Minibinder design against a mobile element protein from Betaproteobacteria

Target sequence: MNCTAVGVDIAKHVFQVHYIDQETGEIVNKPIKRAQFLEHFANRARCLIGMEACGGAHHWARQLVKMGHEVRLIPAEFAKAFNIRNKNDAADARAIWLAVQQPGK

Starting binder, 75 residues: NPNYSYEDYKKMSRKELEKLIKRPNTSIEELEILLIFLAKYAAKDPAAKERYAEIKRLLERVMARRKIIEEILAQ

A model of the two together, with the target as the first chain:
Amino acid sequence: MNCTAVGVDIAKHVFQVHYIDQETGEIVNKPIKRAQFLEHFANRARCLIGMEACGGAHHWARQLVKMGHEVRLIPAEFAKAFNIRNKNDAADARAIWLAVQQPGK
Amino acid sequence: NPNYSYEDYKKMSRKELEKLIKRPNTSIEELEILLIFLAKYAAKDPAAKERYAEIKRLLERVMARRKIIEEILAQ
């Protein structure tokens, strides 16, 4: 399975994404405006997308699944275990990226 | 630059190659950290074992590209 894993930190106006570009090997860790979030995923290969399980996440998960992506809602406690260095949006998205790739889902 | 070859890198200026090498190697470190976490489960979970192999192959590609660039810069 050659599926890109993506960690998504959901916020009110801006979503932070973290993944490794499989062609270049470079880290992509960037904000995406809420209005552009679904468009970012609409024309790309199937991803494994992790998000924290929170009130707003179910809406976004349903839309991403409709596009053909696999989505996993991750308990906040589980995602916290992967915050190794800094507490910020970039680090939260990275922690979710690590968590989504673990087994037991 | 998805499948750059030796010839593609050889066409680049020394300054551009130096920038590629001097970017933080966070993808290598990120992949190594991920492998450590996946290794904890790989013996008992087939999905973790498969993912470990996928990530290992990606890490090998990234390191091979770095080696090519380093060889060009060394001349």

In the starting complex, binder helix 2 lay across the target's strand residues H18, I20 and I27 and its helical residues F82, R94, W97, L98 and Q101. Binder helix 3 ran past the target's P103, Q101, N-terminus and Q22–T24 loop. All structures and outcomes here were computed, and none was measured in an experiment.

Substitutions are always in the binder. Each variant was built on and compared with the reference, the best design up to that point.

1. N1L/A48W ranked worse than the starting design. Binder A48, in helix 3, had rested against target P103, while N1 had no stable contact. The variant could not be placed reliably on the target, so its contacts are unknown. Tryptophan may have been too bulky beside P103, but neither substitution was tried alone.

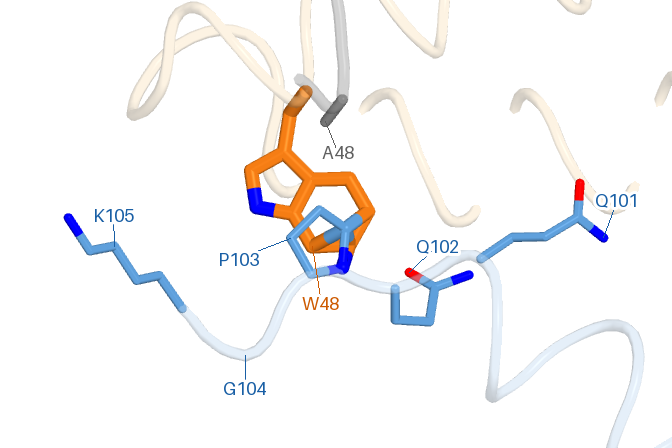
A48W beside target Q101–K105, with the old side chain in gray, the new one in orange and target residues in blue. Here and below, any dashes link polar atoms that lie close in one sampled model; the description keeps to bonds found in a majority of the models.

2. I33V/D45E was predicted to be neutral and was not kept. In helix 2, isoleucine had only grazed target I84, R94 and L98, and valine still grazed the last two. Loop residue 45 lay against target P103 with either acidic side chain. Both changes were conservative and left the interface much as it was.

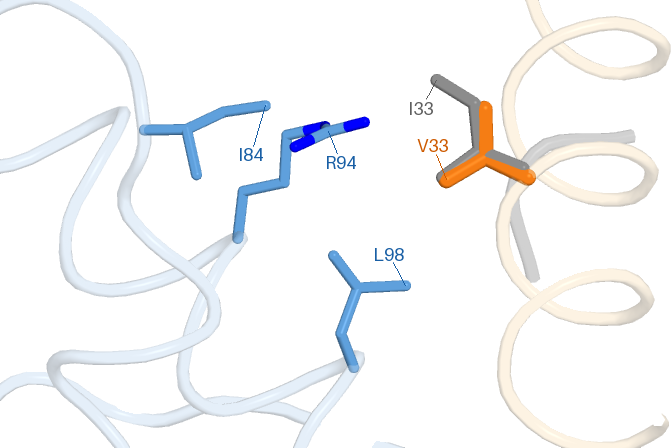
I33V with target I84, R94 and L98.

3. E30L left predicted affinity about the same, and the reference stood. The helix 2 glutamate had formed a hydrogen bond with target H18 and a salt bridge with R94, while packing against I27, R94 and W97. Leucine kept only the packing. The polar bonds may have done little more than repay the cost of partly burying a charge.

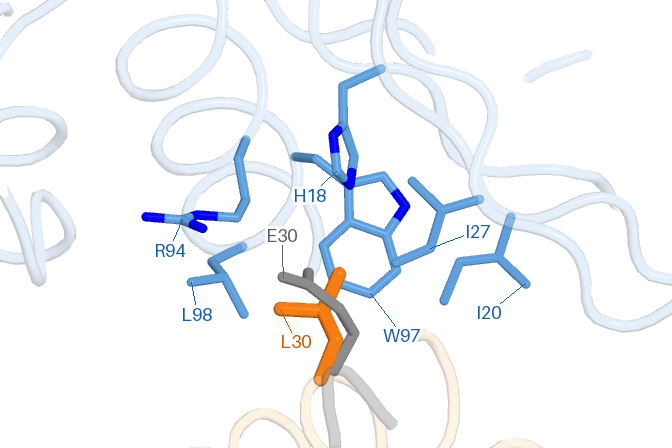
E30L with target H18, I20, I27, R94, W97 and L98.

4. E30L/A47E ranked better and became the reference. Binder L30 sat against target I27, R94, W97 and L98. In helix 3, where A47 had made no lasting contact, glutamate formed a salt bridge with target R72. Since E30L alone was neutral, this charge pair probably supplied the gain, which came despite the loss of binder R51's hydrogen bond to target Q101.

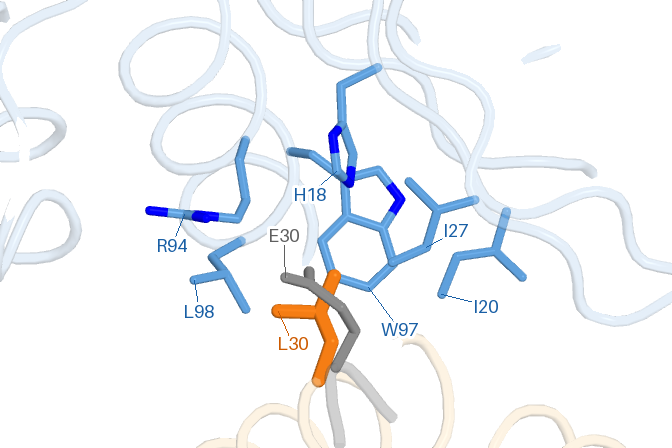
E30L, shown from the double substitution, with target H18, I20, I27, R94, W97 and L98.

5. L34N was about as likely to bind as the reference, by the model, and was not retained. The helix 2 leucine had packed against target W97, L98 and Q101. Asparagine maintained contact with W97 and L98 and hydrogen-bonded to Q101 and Q102. With the target's glutamines bordering the hydrophobic patch, a polar side chain could apparently make up for the lost nonpolar surface.

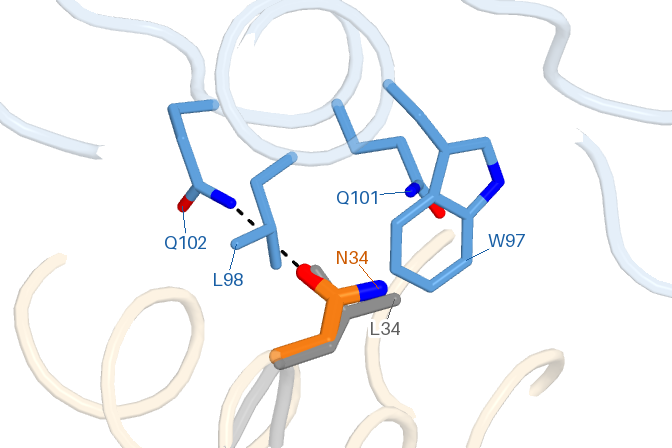
L34N with target W97, L98, Q101 and Q102.

6. E54M was predicted to strengthen binding and was carried forward. The helix 3 glutamate had touched target M1 and hydrogen-bonded to the backbone of M1 and N2. Methionine lay against N2 and C3 instead, where a flexible, nonpolar chain plausibly fitted better. Binder E50 and R51 also gained hydrogen bonds to target N2 and Q101, respectively, so part of the benefit may have been indirect.

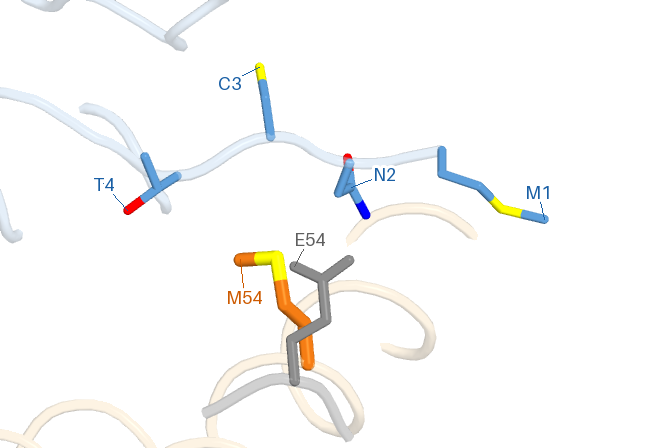
E54M with target M1, N2, C3 and T4.

7. F37R made no appreciable difference to the ranking and was set aside. The helix 2 phenylalanine had leaned on target F82. Arginine did so too and also reached Q102, while binder D45 lost contact with target P103. Arginine's long chain and flat end group can lie against a ring, which may explain how it stood in for an aromatic residue.

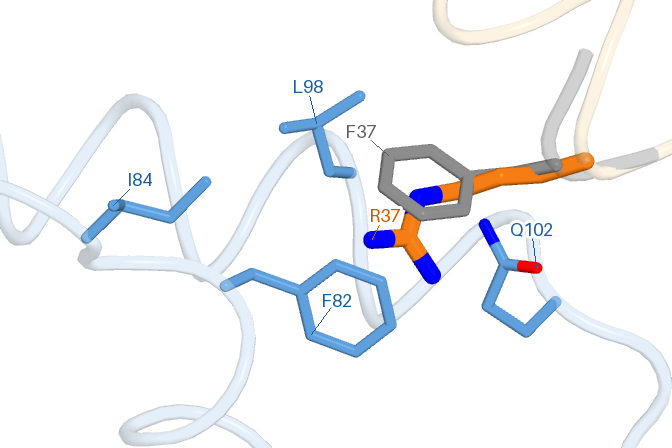
F37R with target F82, I84, L98 and Q102.

8. E29D was neutral in the prediction, so glutamate stayed. Neither residue made a persistent target contact from this helix 2 position, and the charge was preserved. Nearby, the packing of binder S27 shifted from target I20 to I27 without evident consequence.

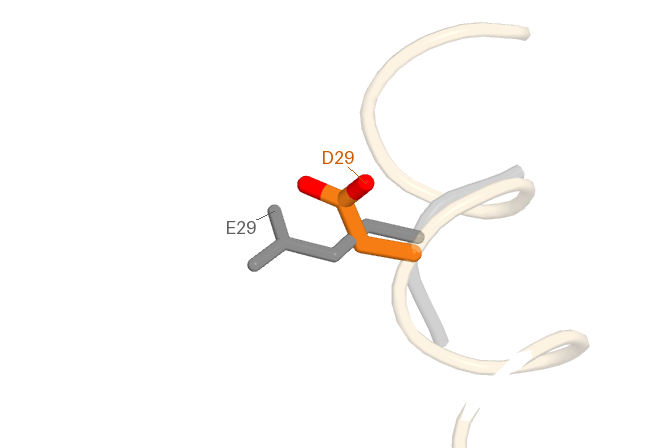
E29D, with no target residue near enough to be drawn.

9. With L30A, predicted affinity fell, and leucine was retained. It had spanned target I27, R94 and W97, whereas alanine reached only W97. Binder E50 also lost its hydrogen bond to target N2. Glutamate and leucine had performed alike here, so the site seemed to need a side chain large enough to fill it, whether charged or not.

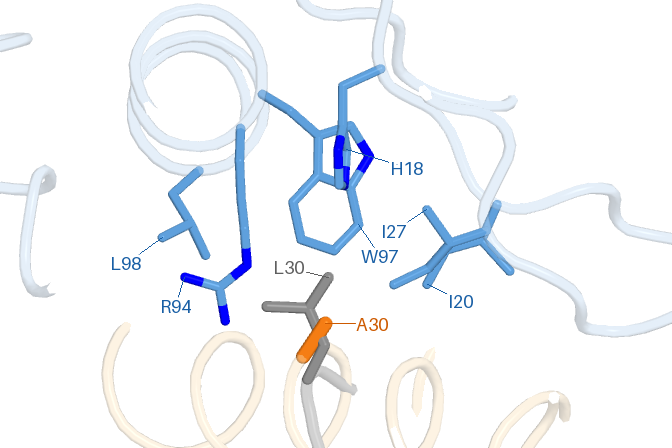
L30A with target H18, I20, I27, R94, W97 and L98.

10. L31F ranked far worse and was discarded. Both side chains packed from helix 2 against target I20, so the ring found no new partner. Binder E50 and R51 lost their hydrogen bonds to target N2 and Q101. The contacts do not fully explain so large a drop, but a rigid ring in a space suited to leucine may have disturbed the seating of the binder.

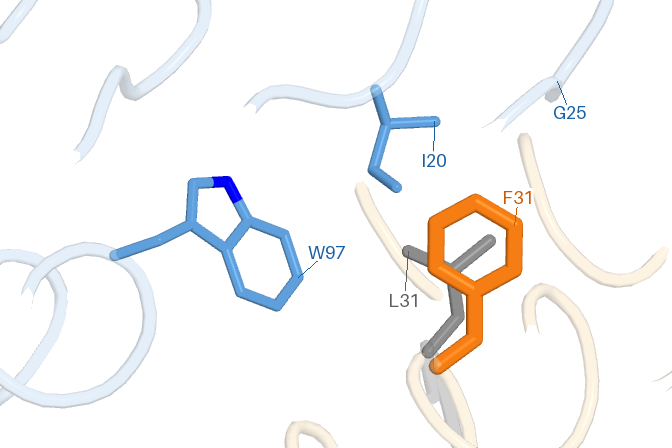
L31F with target I20, G25 and W97.

11. P2K/D45S/M54E was predicted to be deleterious and was dropped. Binder P2 had touched target E23, but lysine made no regular contact. S45 stayed against target P103, as aspartate had. Glutamate at 54 traded methionine's packing on target N2 and C3 for contact with M1. This reversal of variant 6 was the likeliest cause, though the other substitutions could have contributed.

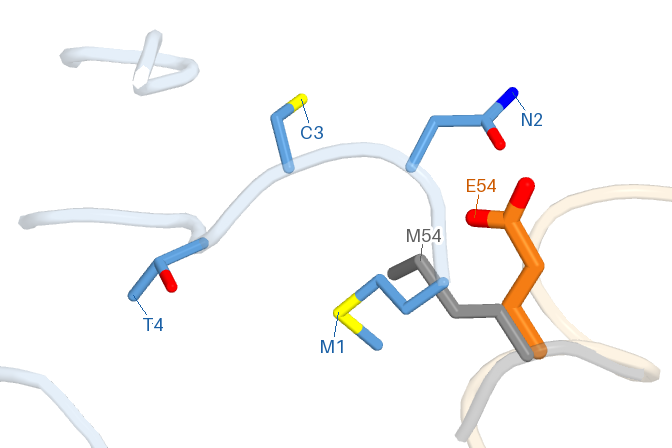
M54E with target M1, N2, C3 and T4.

12. Y41G ranked level with the reference, which was left unchanged. The helix 2 tyrosine had lain against target P103, and glycine scarcely touched it. Aromatic rings often pair well with proline, but this contact apparently added little, perhaps because binder D45 and A48 also bordered P103.

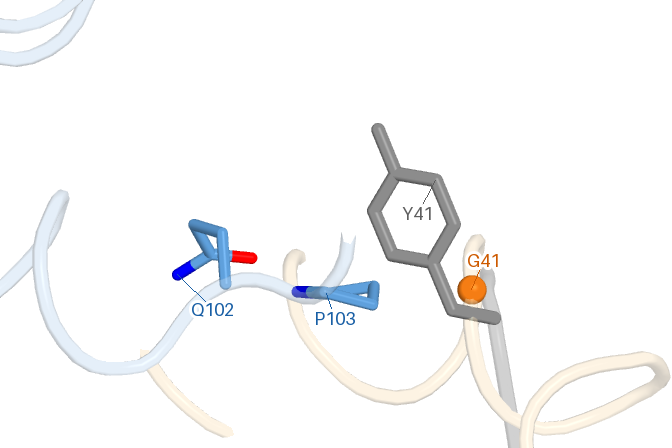
Y41G with target Q102 and P103.

13. R51K was predicted to weaken binding, and arginine was kept. From helix 3, it had packed against target N2 and Q101 and hydrogen-bonded to both Q101 and the backbone of C3. Lysine held on to Q101 alone. As the charge was the same, the difference probably lay in arginine's broad guanidinium group, which could bridge separate parts of the target.

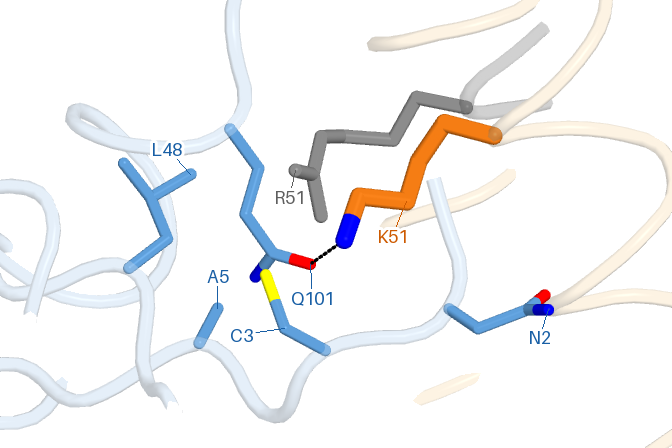
R51K with target N2, C3, A5, L48 and Q101.

14. Y41L/L58H was far less likely to bind, by the model, and was not adopted. Binder L41 packed against target P103 as tyrosine had. In helix 3, L58 had only brushed target I20 and Q22, while histidine pressed against both and hydrogen-bonded to the D21 backbone. The added contacts do not account for the decline. Because position 41 had tolerated glycine, a poorly accommodated polar ring at 58 was the likelier cause, although it was not tested alone.

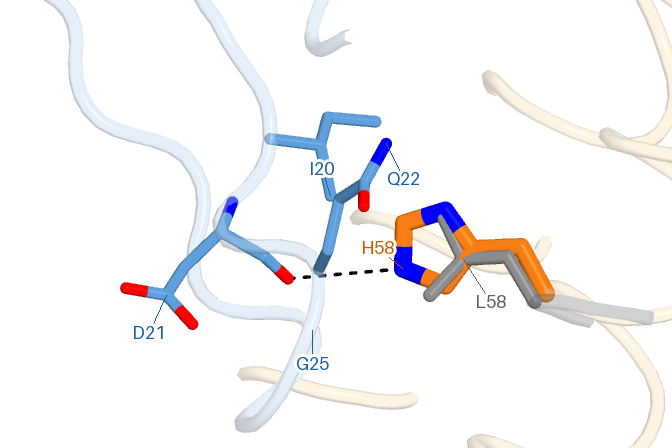
L58H with target I20, D21, Q22 and G25.

15. P2K on its own had essentially no effect on predicted affinity and was not taken forward. In the binder's N-terminal loop, proline's packing against target E23 gave way to a hydrogen bond from the lysine's backbone, with no salt bridge. This result made P2K a less likely cause of the decline in variant 11.

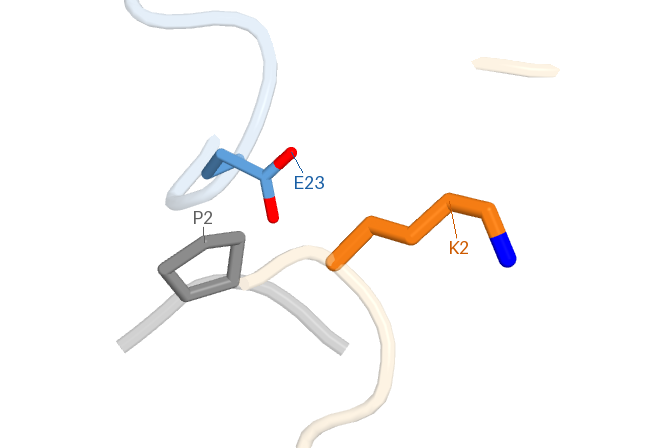
P2K with target E23.

16. Predicted affinity rose with T26D, which gave the new reference. Both residues made only glancing contact with target I27, so direct packing did not explain the gain. Elsewhere, binder E29 formed a salt bridge with target R85, and binder P2 reached target T24. Aspartate may have adjusted the early part of helix 2 or improved its electrostatic match to the target.

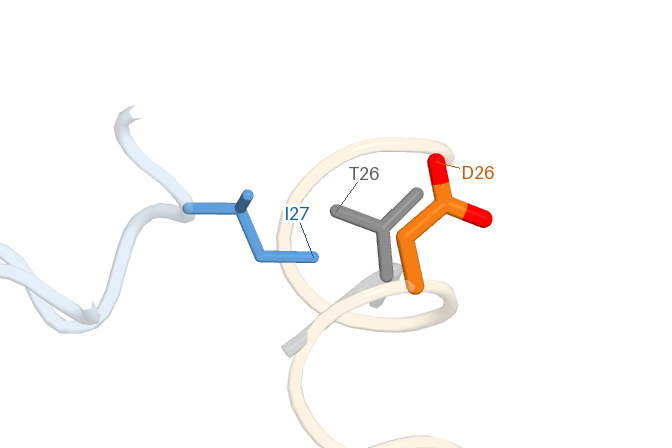
T26D with target I27.

17. V62K ranked worse, so valine remained. The helix 3 valine had sat against target G25. Lysine kept that contact and added a hydrogen bond to the G25 backbone, but the salt bridge between binder E29 and target R85 disappeared. A compact, nonpolar residue may have suited this close approach to the target's backbone better than a long, charged one.

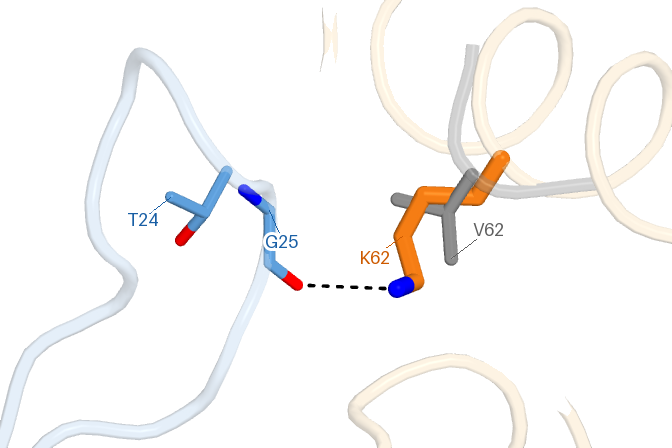
V62K with target T24 and G25.

18. P2H/S27H/L58I was predicted to weaken binding greatly and was not kept. Binder H2 only skimmed target E23 and T24, where proline had packed. In helix 2, S27 had hydrogen-bonded to the target's G25 backbone, and histidine replaced this with packing against E26 and I27. Isoleucine at 58 loosened leucine's contact with target I20, and binder R51 lost its bond to target Q101. Crowding at 27 and a poorer fit at 58 were both plausible, but their effects could not be separated.

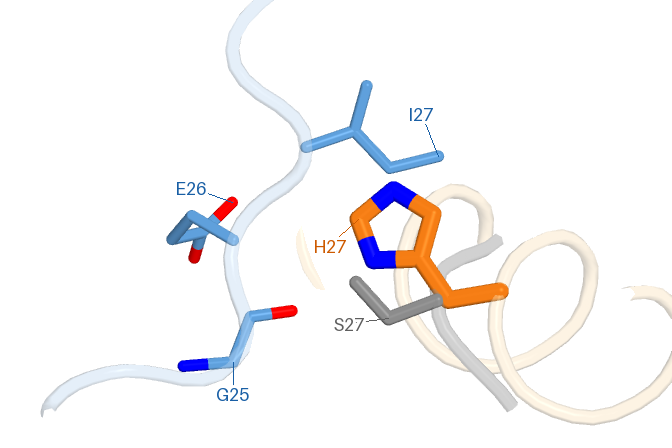
S27H with target G25, E26 and I27.

19. P2R/P24L/E50M was predicted to be beneficial and became the reference. Binder R2 gave up proline's contacts with target E23 and T24. In helix 2, L24 lightly touched target T24, G25 and E26, where proline had made no sustained contact. Binder M50 grazed target M1 and N2 in place of glutamate's hydrogen bond to N2. The salt bridge from binder E29 to target R85 was also lost. These contacts offered no clear explanation for the gain, and no single substitution could be credited.

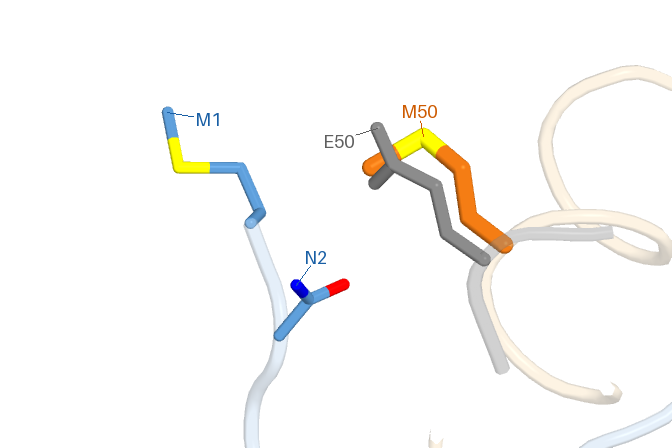
E50M with target M1 and N2.

Variant 19 was the best design overall. It carried P2R/P24L/T26D/E30L/A47E/E50M/E54M, ranked far better than the starting design and had a confidently predicted interface.

Final sequence: NRNYSYEDYKKMSRKELEKLIKRLNDSIELLEILLIFLAKYAAKDPEAKMRYAMIKRLLERVMARRKIIEEILAQ

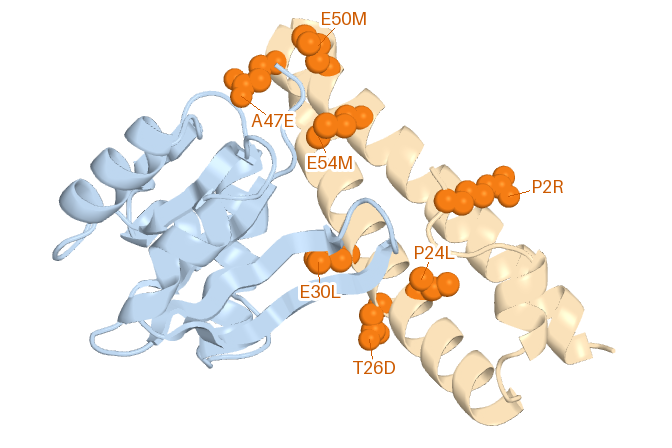
The final complex, with the target in pale blue, the binder in pale orange and side chains that differ from the start as orange spheres.

Against this target, the predictions favored a well-fitted core on binder helix 2. Position 30 needed enough bulk to cover target I27, R94 and W97, which leucine or glutamate provided. Position 31 preferred leucine to phenylalanine against target I20, and position 34 accepted leucine or asparagine beside target W97 and L98. Next to this core, binder S27 hydrogen-bonded to the backbone of the target's strand, and aspartate was favored at binder position 26.

On helix 3, the predictions favored glutamate at 47 to pair with target R72, arginine at 51 to link target C3 and Q101, methionine at 54 against target N2 and C3, and compact valine at 62 over target G25. Binder R23, R61 and R65 held the target's Q22–E26 stretch through a salt bridge and backbone hydrogen bonds, though they were never varied. Binder positions 2, 29, 33, 37, 41 and 45 each tolerated a change.

The predictions argued against alanine at binder position 30, phenylalanine at 31, lysine at 51 or 62, and glutamate at 54. Tryptophan at 48, histidine at 27 and either replacement of L58 also call for caution, although they appeared only alongside other substitutions. Added hydrogen bonds did not reliably raise predicted affinity, and side-chain size and shape often seemed to matter more.